A nanobody against a BolA/IbaG family protein

The target is a BolA/IbaG family iron-sulfur metabolism protein from Betaproteobacteria, or possibly one domain of it. The binder is a nanobody of 114 residues.

Target sequence: MTSNDIKQSIIEKLECEFVEILGEDGAHFEGTIVSSLFEGLNRVKQHQLVFNALGDKMKSDIHALSMKTYTPNEWDQLKT

Starting binder sequence: QVQLVESGGGLVQVGGSLRLSCVVSGSDSFYNRMGWYRQAPGKRREMVADISYRGTANYAGSVKGRFTISRDNAKKTSYLQMNNVKPEDTGVYYCRLFGRNDYWGQGTQVTVSS

A model of the two together, with the target as the first chain:
Amino acid sequence: MTSNDIKQSIIEKLECEFVEILGEDGAHFEGTIVSSLFEGLNRVKQHQLVFNALGDKMKSDIHALSMKTYTPNEWDQLKT
Amino acid sequence: QVQLVESGGGLVQVGGSLRLSCVVSGSDSFYNRMGWYRQAPGKRREMVADISYRGTANYAGSVKGRFTISRDNAKKTSYLQMNNVKPEDTGVYYCRLFGRNDYWGQGTQVTVSS
């Protein structure tokens, strides 16, 4: 499982502005996911949307994926 | 190393059509949202259209019904089909690849003449 495999799985299923997945050891990944679908959701629900996009084949990797989720507006505020 | 290369700009008559292309190379970030922006002399760069990997598009009000954004994910290419062009469409058109840090192309000039 590569970082690109995780990124592709997420962005194919979940409308995102962007997805960044880091982690080249194949076991520990860090993700940044920006999506308007996160609006109005708490962090638990935002992470649930991302996990649902990953599907069953990613279950072994769920414990190795640390996620930061943002709405586009939250992300824009961080950039400024 | 990520590069965005625009092409297809040029001179077009009012009411005419032009198709812009943007090819992304050197990035697995091509899955991210892609956009087209434009800048006329003396004005700020403005959004024209953008499109998600899944094909969901947004348009500026001034171009709705006239311009169509699309992407070919296999070719890592974004397209802007410009129909029924107006003098107000004159400017430099830039391709954008969204990300932690945005990538921009060099721009391609579109000039609408009567």
């Amino acid at each position: 499982m590569t970082s690109n495999d995780i990124k592709q799985s997420i962005i194919e299923k979940l409308e995102c502005e962007f997805v960044e997945i880091l982690g080249e050891d194949g076991a520990h990944f860090e993700g940044t996911i920006v999506s308007s679908l996160f609006e109005g959701l708490n962090r638990v629900k935002q992470h649930q949307l991302v996990f649902n996009a990953l599907g069953d084949k990613m279950k072994s990797d769920i414990h190795a994926l640390s996620m930061k989720t943002y709405t586009p507006n939250e992300w824009d505020q961080l950039k400024t | 190393q990520v590069q965005l290369v625009e092409s297809g700009g040029g001179l077009v008559q009012v009411g005419g059509s032009l198709r812009l292309s943007c090819v992304v190379s050197g990035s697995d970030s091509f899955y991210n949202r892609m956009g087209w922006y434009r800048q006329a002399p003396g004005k700020r760069r403005e959004m024209v259209a953008d499109i998600s990997y899944r094909g969901t598009a947004n348009y500026a009000g001034s171009v709705k019904g006239r311009f169509t954004i699309s992407r070919d994910n296999a070719k890592k290419t974004s397209y802007l089909q410009m129909n029924n062009v107006k003098p107000e469409d004159t400017g430099v058109y830039y391709c954008r690849l969204f990300g932690r840090n945005d990538y921009w192309g060099q721009g391609t000039q579109v000039t609408v003449s009567s």

The site on the target runs from a helix bearing K7, Q8, I11 and E12, through a loop containing E15, into a strand spanning E17 to E20, and also takes in T32, W75 and K79. Numbering is sequential along each chain and follows no antibody scheme. Every structure and binding effect described here is a computational prediction, not a measurement. Each round mutates the binder and is judged against the working design, the best so far.

1. For the variant with N to F at position 32 and G to I at position 99, predicted binding deteriorates sharply. N32, in CDR1, rests against target F18 and hydrogen-bonds to the backbone of target V19, while G99, in CDR3, grazes target F18 and W75. The variant cannot be placed reliably. A lost hydrogen bond and added bulk are both plausible causes.

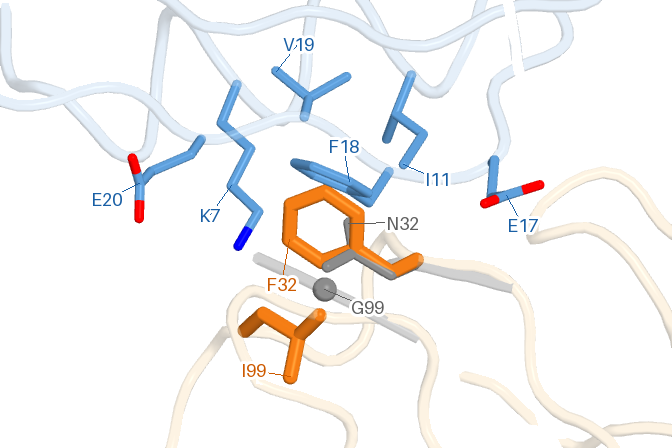
N to F at 32 and G to I at 99, overlaid on the earlier pose near target F18 and V19, with old side chains gray, new ones orange and target residues blue. These views use one predicted model apiece and draw its polar contacts as dashes; the discussion ignores those that don't recur across predictions.

2. With Y to L at position 53 and R to K at position 100, modelled binding suffers badly. Y53, in CDR2, covers target I11 and E12. R100, in CDR3, forms a salt bridge with target E20, hydrogen-bonds to target T32 and lies against target W75. No dependable complex emerges. Lysine keeps the charge but lacks arginine's flat, branched tip, although the missing ring at 53 may matter too.

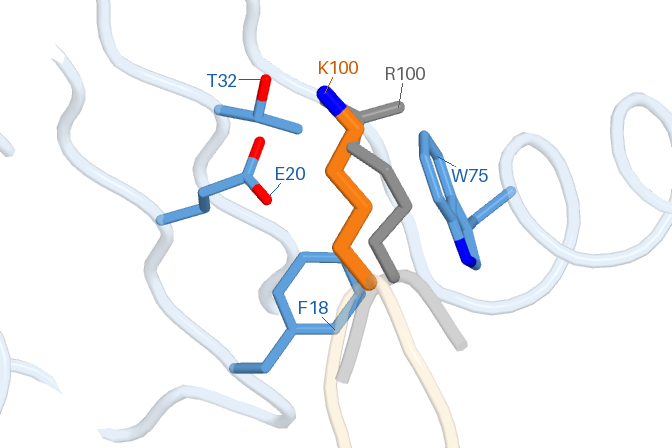
R to K at 100, overlaid on the earlier pose near target E20, T32 and W75.

3. The calculations indicate that Y to L at position 31 with R to D at position 54 strongly disfavors complex formation. Y31, in CDR1, contacts target K7, Q8 and I11, hydrogen-bonding to Q8. R54, in CDR2, bonds to the backbone of target E12 and pairs with target E15. The new geometry is uncertain, but aspartate would probably be repelled by these glutamates.

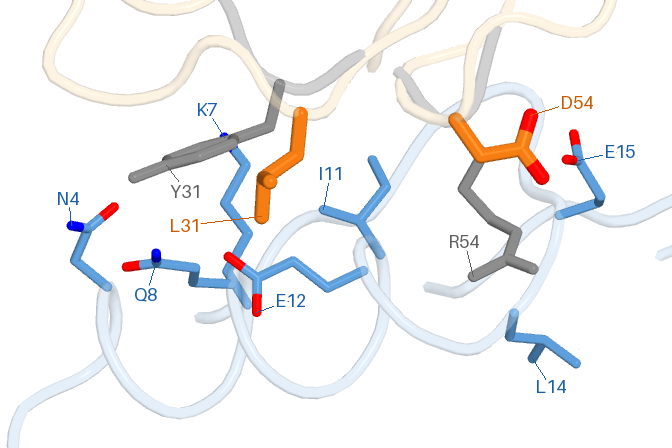
Y to L at 31 and R to D at 54, overlaid on the earlier pose near target Q8, I11, E12 and E15.

4. The variant with N to L at position 32 and S to G at position 52 shows greatly reduced predicted binding. Neither new residue can supply the original side-chain hydrogen bond, from N32 to the target V19 backbone or from S52, in CDR2, to target E15. No convincing pose is found, and either loss could be responsible.

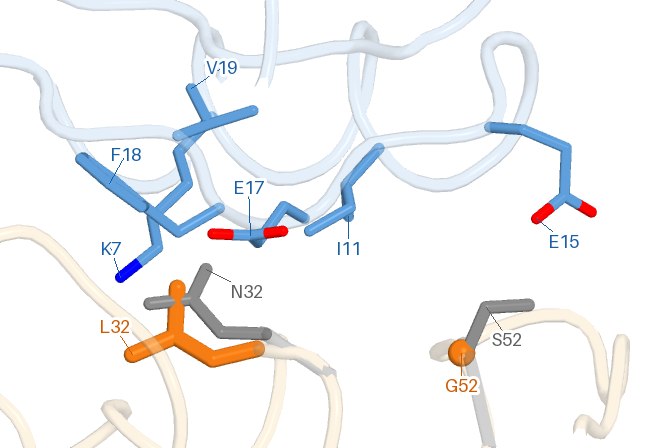
N to L at 32 and S to G at 52, overlaid on the earlier pose near target E15, F18 and V19.

5. For F to L at position 98, binding is predicted to deteriorate severely. F98, in CDR3, lies against target E17, and this mutation alone leaves the binder without a well-defined placement. Leucine is also hydrophobic, which suggests that the ring's size or flatness matters.

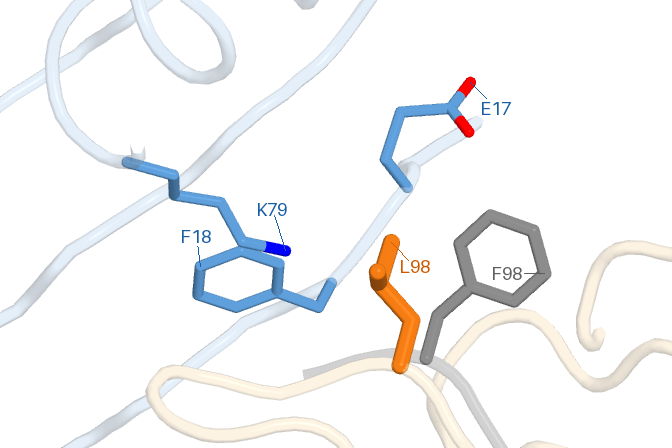
F to L at 98, with target E17, F18 and K79.

6. With T to F at position 56 and F to N at position 98, computed binding suffers heavily. The mutations remove the CDR2 hydroxyl that bonds to target E15 and the ring that covers target E17. The new contacts cannot be read with confidence, and both losses may contribute.

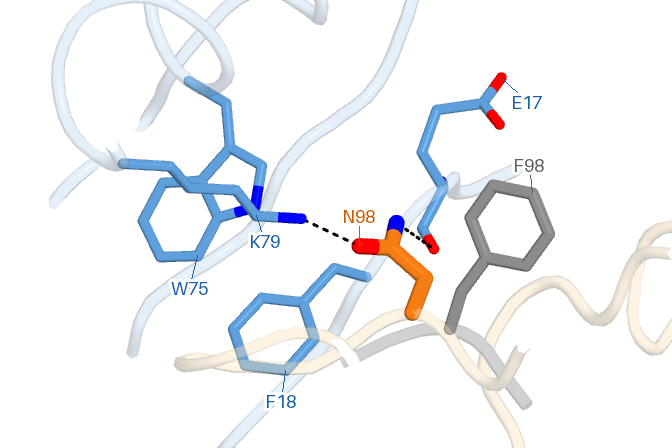
F to N at 98, with target E17, F18, W75 and K79.

7. The calculations indicate that R to K at position 33 with R to Q at position 54 favors complex formation. K33, in CDR1, keeps arginine's packing and backbone-to-backbone hydrogen bond with target E17 and adds a salt bridge to it. Q54 gives up the salt bridge to target E15 but still touches that residue, and bonds to the backbone of target I11 as well as E12. Binder S29 and Y31 lose contacts with target K7. The new polar interactions may outweigh the losses, though neither mutation can be credited alone. Both enter the working design.

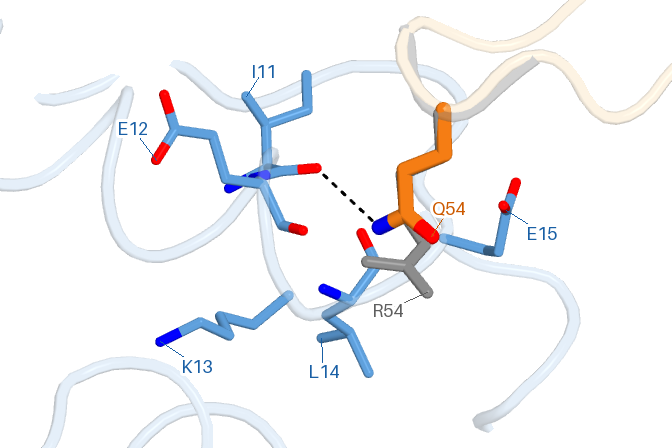
R to Q at 54, with target I11, E12 and E15.

8. The variant with T to N at position 56 and F to T at position 98 shows much weaker modelled binding. N56 preserves the hydrogen bond to target E15 and adds packing there, while T98 touches target F18 in place of E17. Given round 5, the missing ring is the likelier cause.

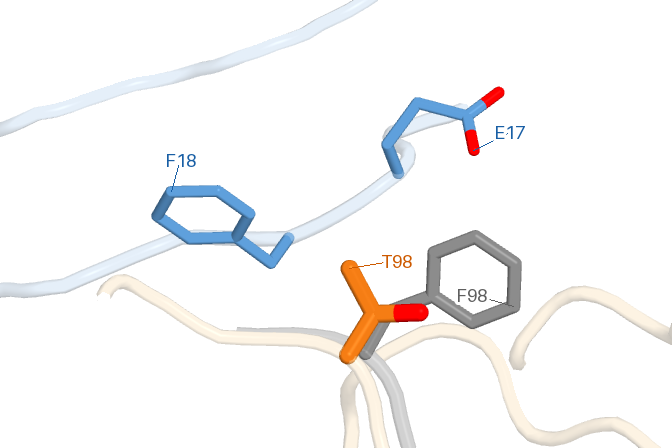
F to T at 98, with target E17 and F18.

9. For F to N at position 98 alone, predicted binding deteriorates steeply. No trustworthy arrangement of the two chains results. A small amide presumably cannot replace the broad surface that phenylalanine offers target E17.

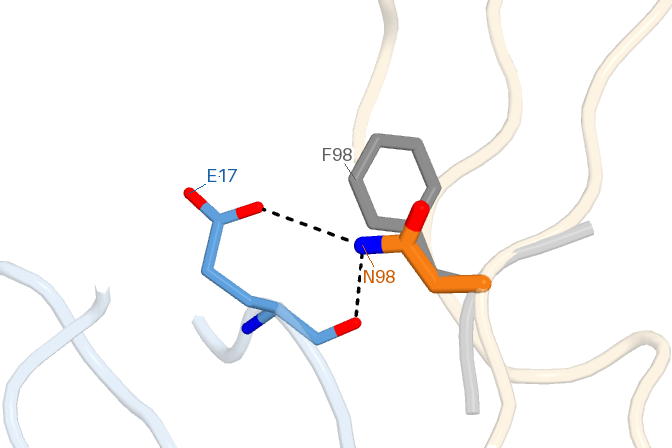
F to N at 98, with target E17.

10. With Y to L at position 31, computed binding improves. Tyrosine at this stage packs only against target I11, whereas leucine meets target K7, Q8 and I11, and binder N32 gains a hydrogen bond to K7. The smaller side chain seems to fit the helix better, and it is carried forward. This points to D54 as the liability in round 3, although the surrounding sequence differs.

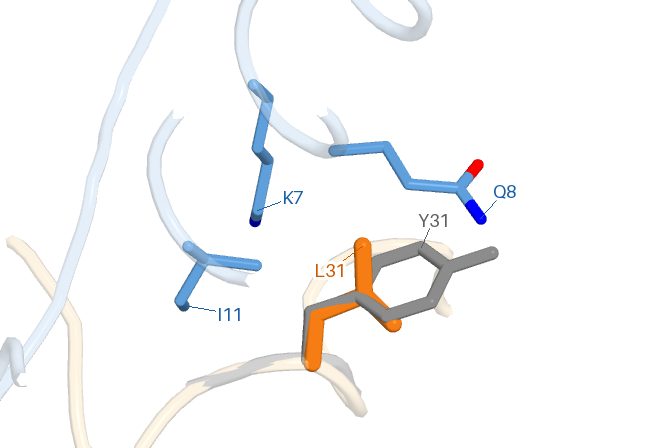
Y to L at 31, with target K7, Q8 and I11.

11. The calculations indicate that L to I at position 31 with Y to F at position 53 favors the complex. I31 loses most of leucine's contact and only brushes target I11, but binder F30 now packs against target Q8 and makes a backbone hydrogen bond to target K7. F53 covers target I11 and E12 as tyrosine does, and binder Q54 gains packing on E12. The benefit may come from these neighbors, since the mutated residues' own contacts do not explain it. Both mutations join the working design.

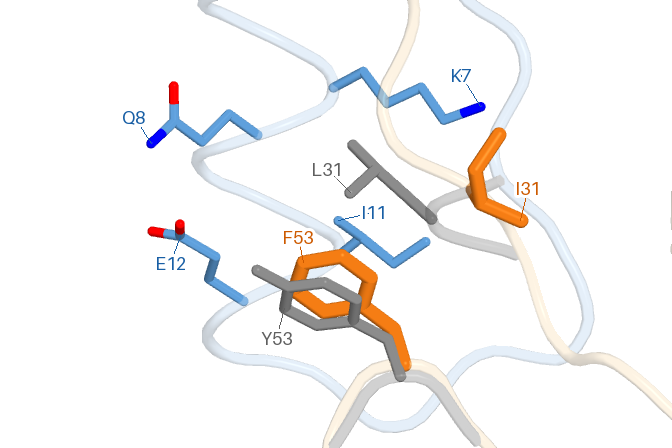
Y to F at 53 and L to I at 31, with target K7, Q8, I11 and E12.

12. The variant with R to Y at position 96 shows far poorer predicted binding. R96, in CDR3, sits near the like charge of target K79, which tyrosine scarcely reaches. That apparent repulsion disappears, but the binder shifts. F98 gains contacts with target F18, V34 and W75, while F30 loses its hold on target K7 and Q8, and N32 its bond to the target V19 backbone. Arginine may therefore help to maintain the overall fit.

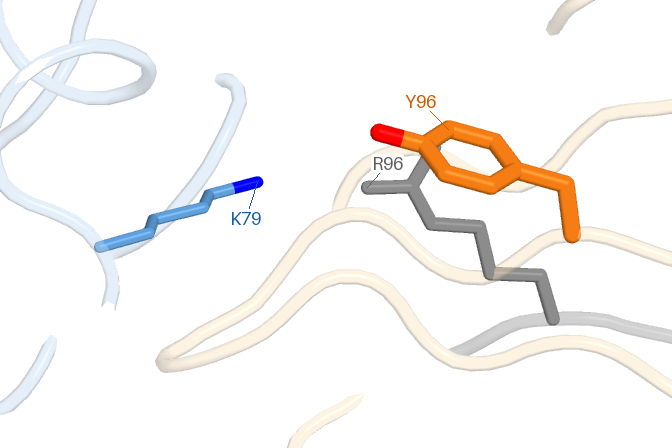
R to Y at 96, with target K79.

13. For I to L at position 31 with F to M at position 98, binding is expected to deteriorate greatly. The original residues touch target I11 lightly and pack against target E17, respectively, and the variant has no reliable pose. Since leucine is favorable in round 10, suspicion falls on replacing a rigid ring with flexible methionine.

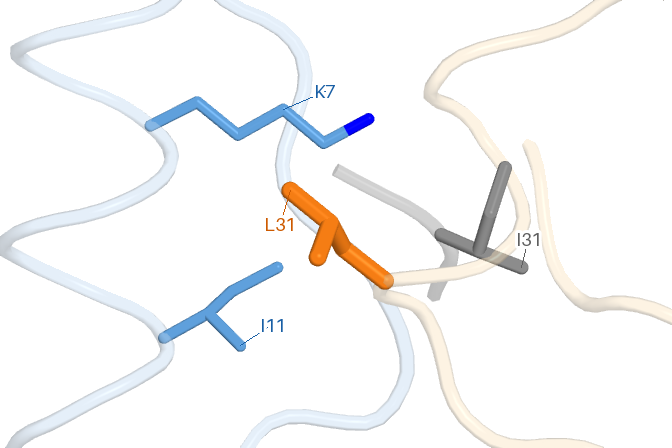
I to L at 31, with target K7 and I11.

14. With R to W at position 100, modelled binding suffers severely. Tryptophan cannot reproduce the salt bridge to target E20, and its bulk may fit poorly beside target T32 and W75. This is inferred from arginine's contacts, because the variant's placement is unresolved.

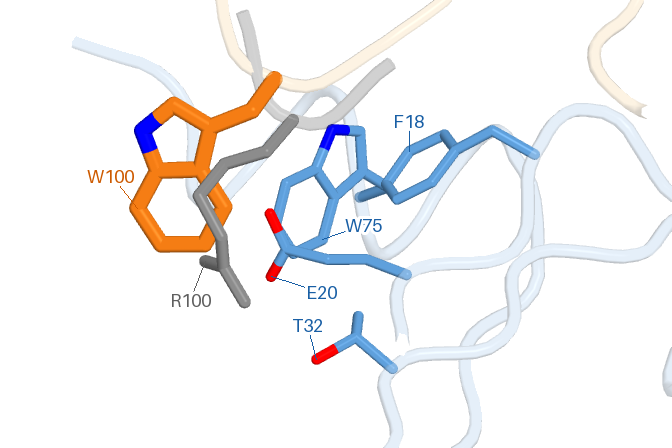
R to W at 100, overlaid on the earlier pose near target E20, T32 and W75.

15. The calculations indicate that N to Q at position 32 with S to R at position 52 strongly disfavors association. N32 links target K7, F18 and V19, and S52 bonds to target E15. No clear binding mode is found. Arginine might complement E15 in charge, but both replacements may be too long for these close contacts.

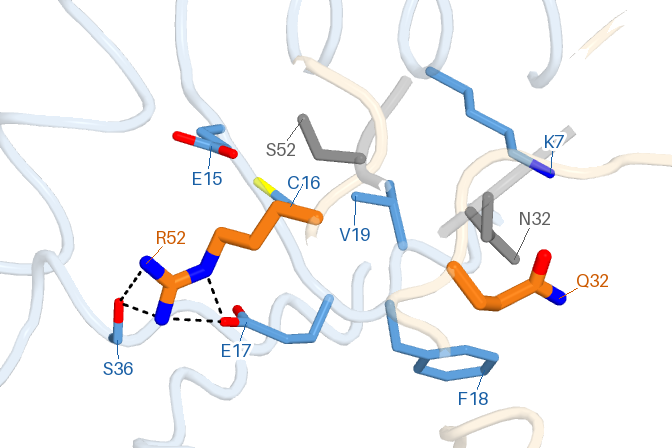
N to Q at 32 and S to R at 52, with target K7, E15, F18 and V19.

16. The variant with N to S at position 32 shows sharply reduced computed binding. Its contacts are uncertain, but serine is probably too short to bond to both target K7 and the V19 backbone as asparagine does. Polarity alone appears insufficient here.

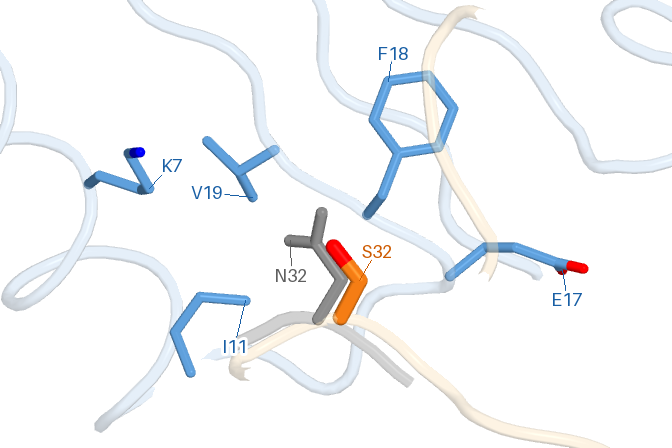
N to S at 32, with target K7, F18 and V19.

The best design is the working design from round 11, which is predicted to bind far better than the start. It carries Y to I at position 31, R to K at position 33, Y to F at position 53 and R to Q at position 54.

Final binder sequence: QVQLVESGGGLVQVGGSLRLSCVVSGSDSFINKMGWYRQAPGKRREMVADISFQGTANYAGSVKGRFTISRDNAKKTSYLQMNNVKPEDTGVYYCRLFGRNDYWGQGTQVTVSS

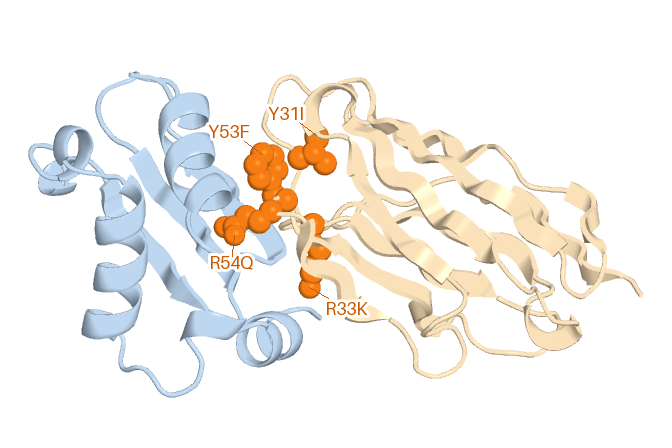
The whole final complex, with the target pale blue, the binder pale orange and side chains that differ from the start as orange spheres.

Along the target's strand, the predictions favor a binder with asparagine at 32 to bond to the V19 backbone, phenylalanine at 98 to cover E17, and arginine at 100 to engage E20, T32 and W75. Binder K33 adds backbone pairing with target E17, although its salt bridge is absent from the final model. Against the target's helix, they favor phenylalanines at 30 and 53 and a compact aliphatic residue at 31. Around target E15, they favor neutral hydrogen-bonding side chains, namely binder S52, T56 and Q54. Near target K79, binder D102 supplies a salt bridge, and R96 is preferred to tyrosine despite its charge.

The predictions argue against removing the ring at 98, changing the size of the side chain at 32, or replacing arginine at 100. More tentatively, because these appear only in paired mutations, they also disfavor an acid at 54, added bulk at 99 and departures from serine at 52.